The target was the tRNA threonylcarbamoyladenosine biosynthesis protein TsaE from a Candidatus Saccharibacteria bacterium.

Target sequence: MSTKMISEISSSSSDETEQLGEALGSRLKGGEIIELISDLGGGKTTLTRGISRGIGSNNHVSSPTFKICNVYEGKKLRIYHYDFYRLSEPGLIEHELQDAFADSEAVIVVEWPDIIENILLKERLTINIRNSGEQSRKIVYNYPASLSYLVE

Starting binder sequence: MLTEKQKEKLAEVLEELGVTEKELEGWEKLEVNSKSKIEIAYEDEKSGKTIAIYENDVDWIQR

Folding the sequences together gives this model.
């Protein structure tokens, strides 16, 4: 018996990718960890913008590549949006991440999670976004059965 | 049971990845969401690679 699941959704536009993110965000309960994996410019920030809208945030969503972390405040939840593209190791953020992992109202969205793989010991949703055409994306979800409510 | 088309496409992907059929036998078979076009999927925990088998195609991704 496997506790790990996979599903796929196609998107034909950035609007559709954002709508998929909004649906995902509306299902969040707090405490989730979401990894986003794609090529540069692959739609990670677009999906995150949707997720932020789904929790009711009005914050501007942008890539935190240089700031490391952006925070989006929603009605009940907040998103900590990390981007580790420019880091070779976790360094000083390790304790902040552990605090965020313990916060039941926090949702952690991570771009470029390679350097924190050993820290990501909790169950998580992994979203791989791949080009399938010029404006088309194939979005693949890998998740434990306990997170099935996020993807139905 | 894979179709002949799926077997052909799988062999191409395995060759690309440098993975033998015997090695694939050790990968974890994932549960597939019923709304997905993916029919069968295997994942190697060590490498983070997933092979996804569709009706007429096979693809792979890296975690």
């Amino acid at each position: 018996m496997s506790t790990k699941m996979i599903s796929e959704i196609s998107s034909s536009s950035s609007d559709e990718t954002e709508q998929l993110g909004e649906a995902l965000g509306s299902r969040l309960k707090g405490g989730e960890i979401i990894e986003l994996i794609s090529d540069l410019g692959g739609g990670k920030t677009t999906l995150t913008r949707g997720i932020s809208r789904g929790i009711g945030s009005n914050n501007h969503v942008s890539s935190p590549t240089f700031k490391i972390c952006n925070v989006y405040e929603g009605k009940k939840l907040r998103i900590y949006h990390y981007d580790f593209y420019r880091l070779s190791e976790p360094g000083l953020i390790e304790h902040e991440l552990q605090d965020a992992f313990a916060d039941s109202e926090a949702v952690i969205v991570v771009e470029w999670p390679d350097i924190i793989e050993n820290i990501l010991l909790k169950e998580r949703l992994t979203i791989n976004i791949r080009n399938s055409g010029e404006q088309s994306r194939k979005i693949v979800y890998n998740y434990p059965a306990s997170l099935s409510y996020l993807v139905e | 049971m894979l179709t002949e088309k799926q077997k052909e496409k799988l062999a191409e992907v395995l060759e690309e990845l440098g993975v033998t059929e015997k090695e694939l036998e050790g990968w974890e078979k994932l549960e597939v969401n019923s709304k997905s076009k993916i029919e069968i999927a295997y994942e190697d925990e060590k490498s983070g690679k997933t092979i996804a088998i569709y009706e007429n195609d096979v693809d792979w991704i890296q975690r």

Every structure and every effect on binding described here was predicted by computation, and none was measured.

Step 1 changed the binder's Asp59 to Ser, and binding was expected to be on par with that of the starting design, which remained the template. From the binder's third strand, Asp59 had formed salt bridges with the target's Arg130 and Lys138. Serine kept no steady contact, and the binder's Trp60 lost its backbone hydrogen bond to Arg130. That these losses cost so little suggested that the charge at position 59 was dispensable.

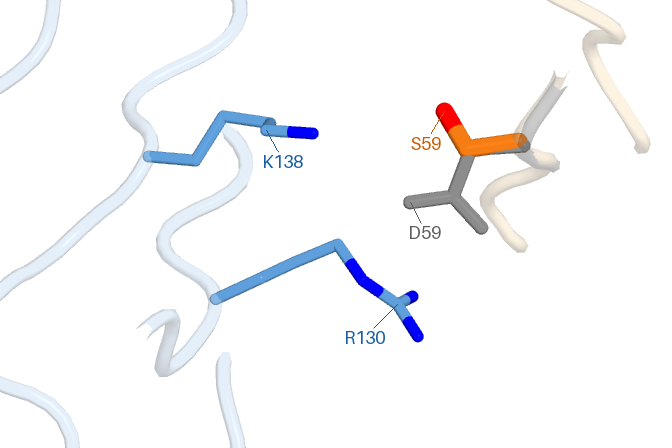
Asp59 to Ser is shown near Arg130 and Lys138, with the old side chain gray, the new one orange and target residues blue. These views use one predicted model apiece and draw its polar contacts as dashes; a bond that most other predictions lack is treated as absent in the text.

Step 2 combined Glu28 to Trp, Glu43 to Val and Arg63 to His, and its predicted binding was flagged as far looser than the template's. The variant could not be placed reliably on the target and was dropped. In the template, Glu43 on the first strand made a salt bridge with the target's Lys4 and a hydrogen bond with its Asn142. Glu28 grazed Lys4, while Arg63 lay near the like charges of the target's Lys4 and Arg124. Removing acids beside Lys4 may have hurt, but no single edit could be blamed.

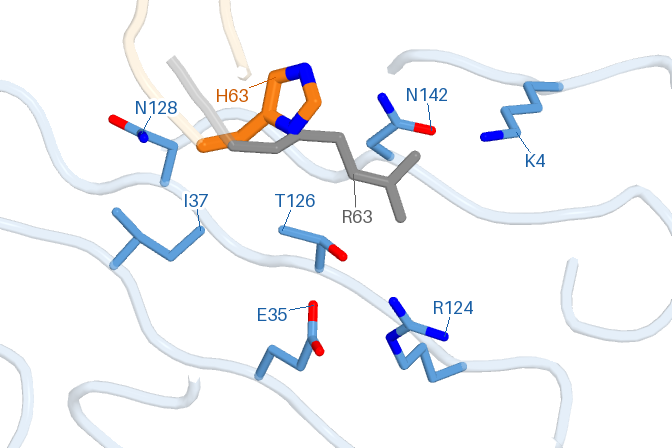
Arg63 to His is shown with target residues including Lys4, Arg124, Thr126 and Asn142.

In step 3, Leu30 to Tyr, Ile61 to Val and Arg63 to His had a strongly unfavorable predicted effect, and the template stood. Leu30, in a loop, had rested against the target's Lys4 and Ile6, and Ile61, on the third strand, against its Asn128, Arg130 and Val140. Both patches were altered along with the binder's terminal charge, and without a dependable model of the complex the effects could not be separated.

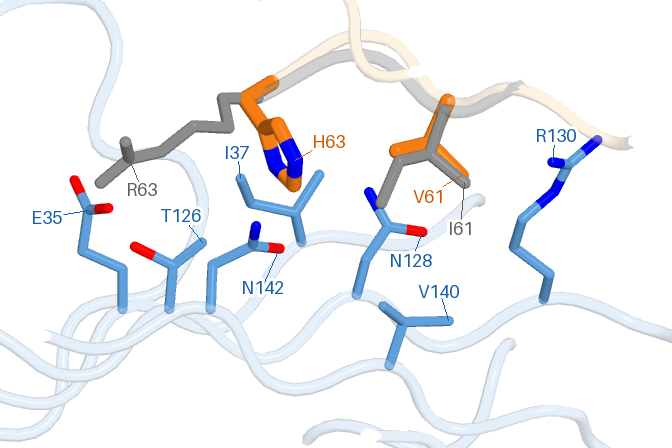
Arg63 to His and Ile61 to Val are overlaid on the template's pose near the target's Thr126, Asn128, Arg130 and Val140.

Step 4, Thr50 to Val, gave a better predicted binder, which became the template. Either residue, on the second strand, only brushed the target's Ile6 and Asn142. Elsewhere, the binder's Glu28 gained a salt bridge with the target's Lys4 and Arg63 settled against Asn142, while Glu43 and Tyr54 lost hydrogen bonds to the target's Asn142 and Glu8, respectively. Replacing a hydroxyl with a methyl group may have stabilized the strand, as the direct contacts did not explain the gain.

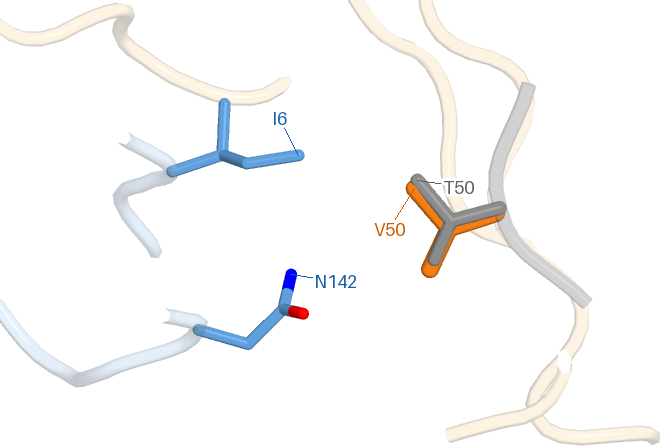
Thr50 to Val is shown beside the target's Ile6 and Asn142.

Step 5, Glu45 to Asp, left the modelled interaction essentially alone and was not adopted. Both acids formed a salt bridge with the target's Lys4, so this loop position apparently tolerated a shorter reach.

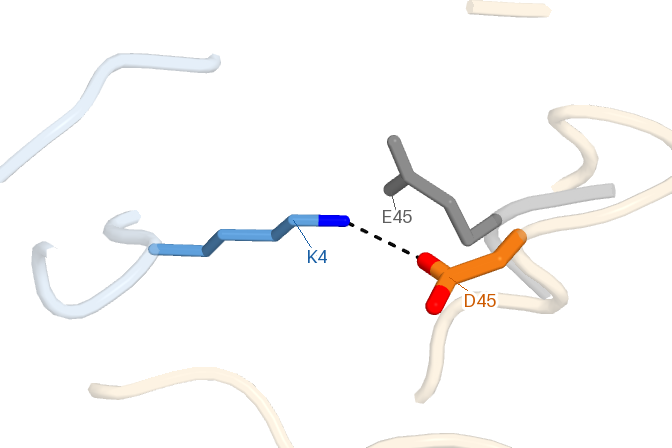
Glu45 to Asp is shown beside the target's Lys4.

In step 6, the expected effect of Ala41 to Thr, Tyr54 to Met and Asp59 to Gly on affinity was severely detrimental. No credible complex emerged, and the edits were discarded. Ala41 had sat against the target's Ile6, Tyr54 had lightly touched its Glu8 and Lys138, and Asp59 had paired with its Arg130 and Lys138. Given step 1, losing those salt bridges seemed an insufficient cause. Crowding by threonine or loosening of the strand by glycine was possible, but neither was tested alone.

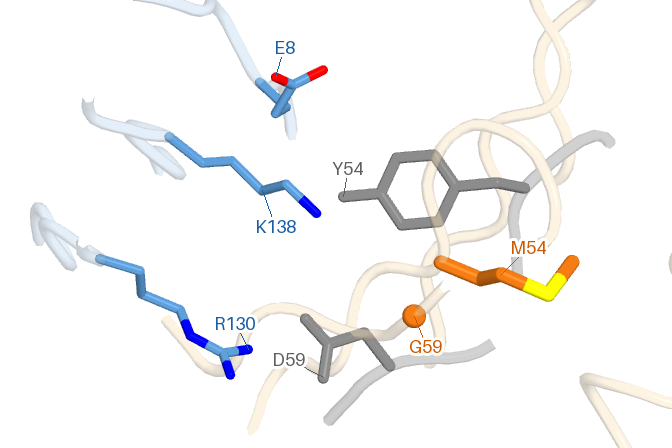
Asp59 to Gly and Tyr54 to Met are overlaid on the template's pose near the target's Glu8, Arg130 and Lys138.

For Gln62 to Met in step 7, binding was expected to match that of the template, which was retained. This third-strand residue hydrogen bonded to the target's Asn128 through its backbone, and methionine did so equally well.

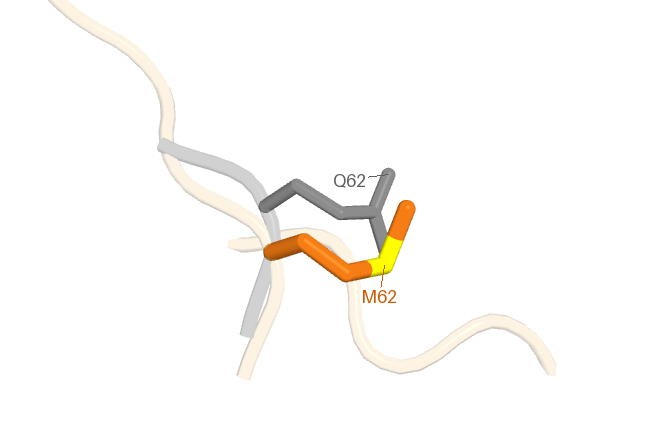
Gln62 to Met is shown with no target residue close enough to be drawn.

Step 8, Asp59 to Tyr, was predicted to bind more loosely and was set aside. Tyrosine gave up both salt bridges, hydrogen bonded to the target's Glu8 and lay against its Arg130 and Val140. The binder's Asp57 took over the pairing with Lys138. Since serine had been tolerated here, the penalty probably came from accommodating the bulky ring, despite its new contacts.

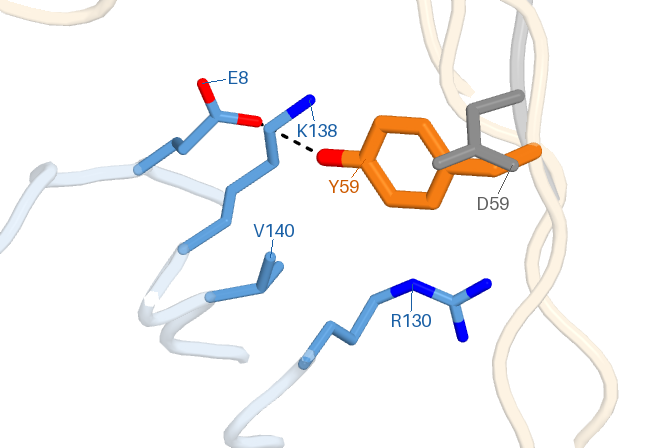
Asp59 to Tyr is shown among the target's Glu8, Arg130, Lys138 and Val140.

Step 9 joined Glu31 to Leu, Ala41 to Ile and Glu45 to Lys, and the computed effect was highly unfavorable. The variant found no convincing placement and was rejected. Glu31 had touched the target's Thr3 and Met5 and made backbone hydrogen bonds with its Lys4 and Ile6. Isoleucine at 41 may have crowded Ile6, and lysine at 45 put a like charge where an acid had paired with Lys4, though their shares of the loss were unknown.

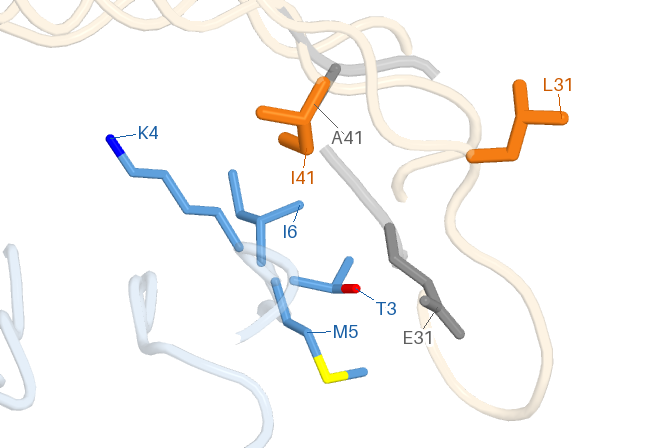
Glu31 to Leu and Ala41 to Ile are overlaid on the template's pose beside the target's Thr3, Lys4, Met5 and Ile6.

Step 10, Lys37 to Arg, brought no appreciable change in predicted binding, and the template was kept. Both long, basic side chains merely skimmed the target's Glu8 from their loop, without forming a salt bridge.

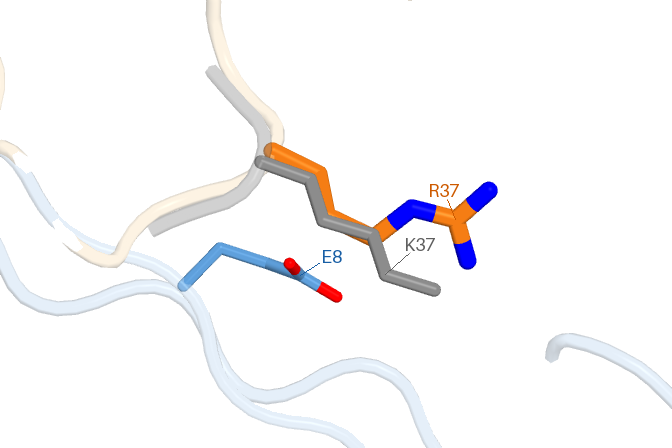
Lys37 to Arg is shown near the target's Glu8.

In step 11, Glu31 to Val, Ala52 to Met and Ile61 to Val greatly strengthened the modelled interaction, and all three entered the template. Val31 preserved the backbone bonds and the contacts with the target's Thr3 and Met5, while Val61 preserved those with its Asn128, Arg130 and Val140. Met52 reached from the second strand to the target's Ile6, with which alanine had made no steady contact.

The binder's Val32 also met Ile6, Tyr54 regained its hydrogen bond to Glu8, and Arg63 gained one to the target's Thr126, although Glu45 lost its salt bridge. Fuller nonpolar cover of Ile6 and valine's preference for an extended backbone were plausible causes, but the credit belonged to the set. Evidently Val61, also present in step 3, was acceptable in this company.

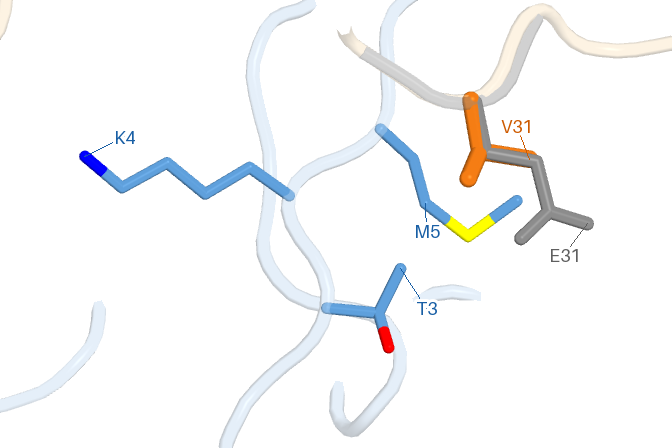
Glu31 to Val is shown beside the target's Thr3, Lys4 and Met5.

In step 12, Val50 to Pro was expected to be very detrimental to affinity, and valine stayed. Val50 had made only glancing contact with the target's Ile6 and Asn142, yet the variant had no trustworthy bound structure. Proline lacks a backbone amide hydrogen and probably disrupted the second strand, consistent with a structural role for this position.

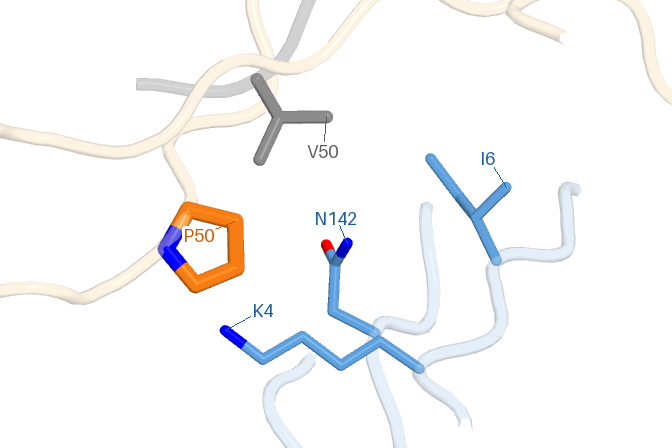
Val50 to Pro is overlaid on the template's pose near the target's Lys4, Ile6 and Asn142.

For Lys37 to Pro in step 13, binding was expected to be stronger, and the edit joined the template. Lysine by then had no steady contact, whereas proline nestled against the target's Glu8. The gain came despite the binder's Asn33 losing a hydrogen bond to the target's Tyr143 and Val61 losing touch with Val140. In this loop, proline may have fixed a useful bend that neither flexible lysine nor arginine could hold.

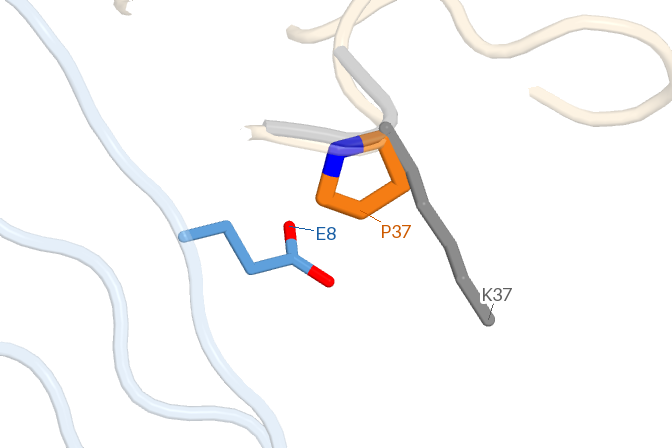
Lys37 to Pro is shown beside the target's Glu8.

Step 14 brought together Glu28 to Arg, Ile38 to Ser and Glu43 to Phe, and was flagged as far looser in predicted binding. It yielded no reliable complex and was abandoned. Both glutamates had formed salt bridges with the target's Lys4, and Ile38 had covered its Ile6 and Glu8. As in step 2, both acids disappeared together, which pointed toward Lys4, although lost nonpolar cover could also have been responsible.

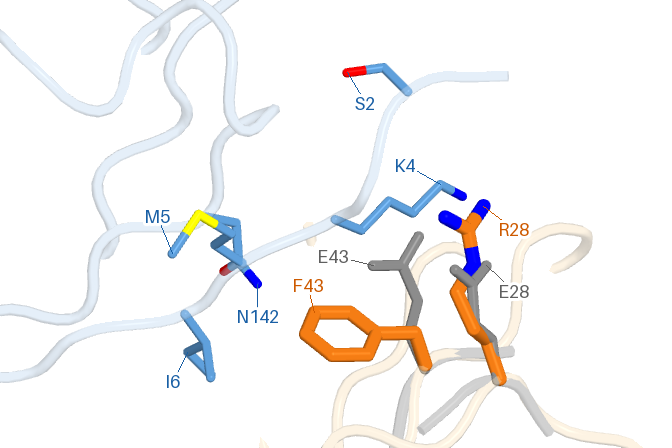
Glu28 to Arg and Glu43 to Phe are overlaid on the template's pose near the target's Lys4, Ile6 and Asn142.

In step 15, Tyr54 to Ile had an unfavorable predicted effect and was not kept. From its loop, tyrosine had lain against the target's Glu8 and hydrogen bonded to both Glu8 and Lys138. Isoleucine, shorter and without a hydroxyl, scarcely reached Glu8. The binder's Val32, Asp59 and Arg63 also lost contacts, which gains by Asn33, Ile38 and Met52 apparently did not offset.

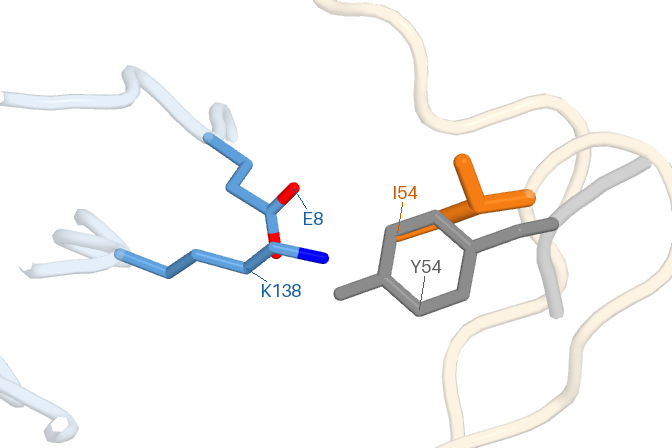
Tyr54 to Ile is shown near the target's Glu8 and Lys138.

Step 16, Ser47 to Thr, made no real difference to predicted binding, and serine was retained. Neither residue made steady contact with the target from this loop.

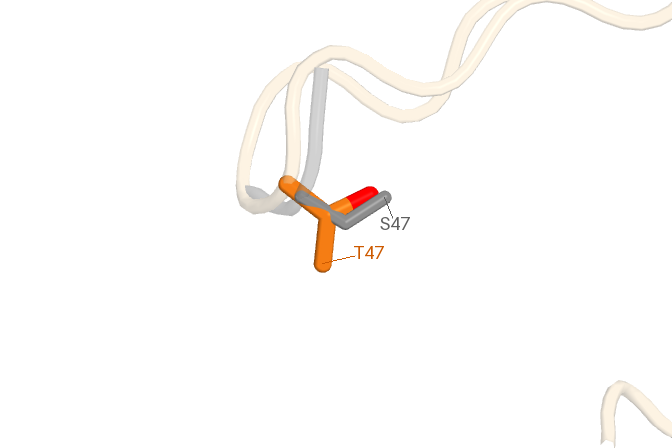
Ser47 to Thr is shown with no target residue near enough to be drawn.

Step 17 revisited Glu45 to Asp, which again left the modelled interaction about the same and was not carried forward. Glutamate now only grazed the target's Lys4, and aspartate restored the salt bridge. With the binder's Glu28 and Glu43 already paired to that lysine, another acid probably had little to add.

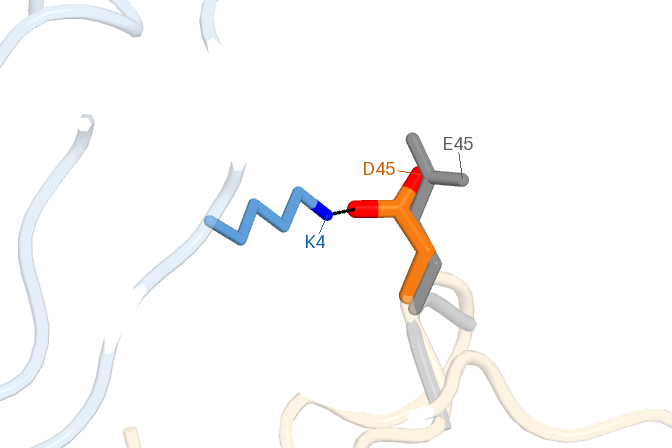
Glu45 to Asp is shown next to the target's Lys4.

In step 18, the expected effect of Leu30 to Tyr on affinity was sharply detrimental, so leucine stayed. Tyrosine kept leucine's contacts with the target's Lys4 and Ile6, added one with Met5 and hydrogen bonded to Asn142. However, the binder's Gln62 lost its backbone bond to the target's Asn128. The larger ring may have wedged the partners out of alignment, and it could likewise have accounted for the result of step 3.

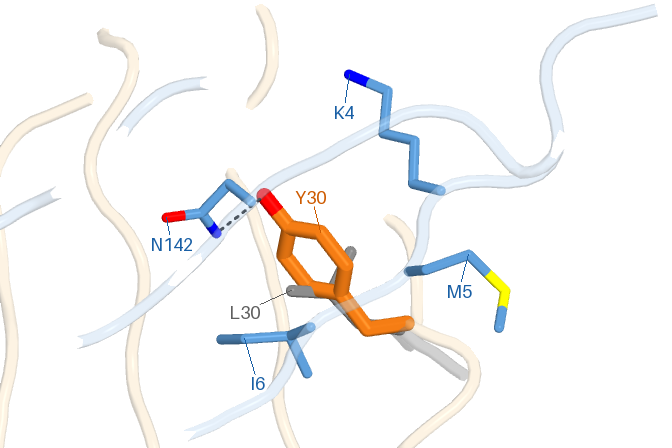
Leu30 to Tyr is shown among the target's Lys4, Met5, Ile6 and Asn142.

The best design was the template from step 13, carrying Glu31 to Val, Lys37 to Pro, Thr50 to Val, Ala52 to Met and Ile61 to Val. It was predicted to bind far better than the starting design, with a confidently modelled interface.

Final binder sequence: MLTEKQKEKLAEVLEELGVTEKELEGWEKLVVNSKSPIEIAYEDEKSGKVIMIYENDVDWVQR

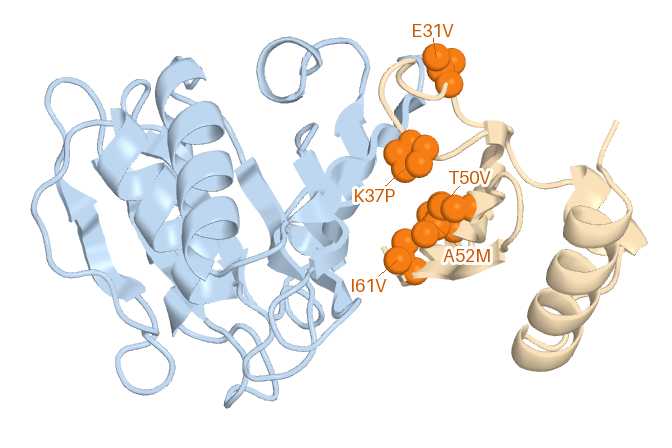
The final complex is shown with the target pale blue, the binder pale orange and the side chains that differ from the start as orange spheres.

Overall, the predictions favored a binder anchored by backbone hydrogen bonds at two sites: positions 31 and 33 to the target's Lys4 and Ile6, and positions 60 and 62 to its Arg130 and Asn128. The preferred design surrounded Ile6 with the binder's nonpolar Leu30, Val32, Ile38 and Ala41, and offered Lys4 acids at 28 and 43. Near the target's Glu8, the predictions favored a rigid proline at 37 and a hydrogen-bonding tyrosine at 54. They also favored valine at 50 and, as a group, Val31, Met52 and Val61, although Met52's contact with Ile6 did not persist in the final model.

Conservative changes at binder positions 45 and 47, methionine at 62 and serine at 59 were tolerated. The predictions argued against tyrosine at 30 or 59, proline within the strand at 50 and isoleucine at 54. Less certainly, because these edits came only in combinations, they discouraged enlarging Ala41 or removing the acids around the target's Lys4.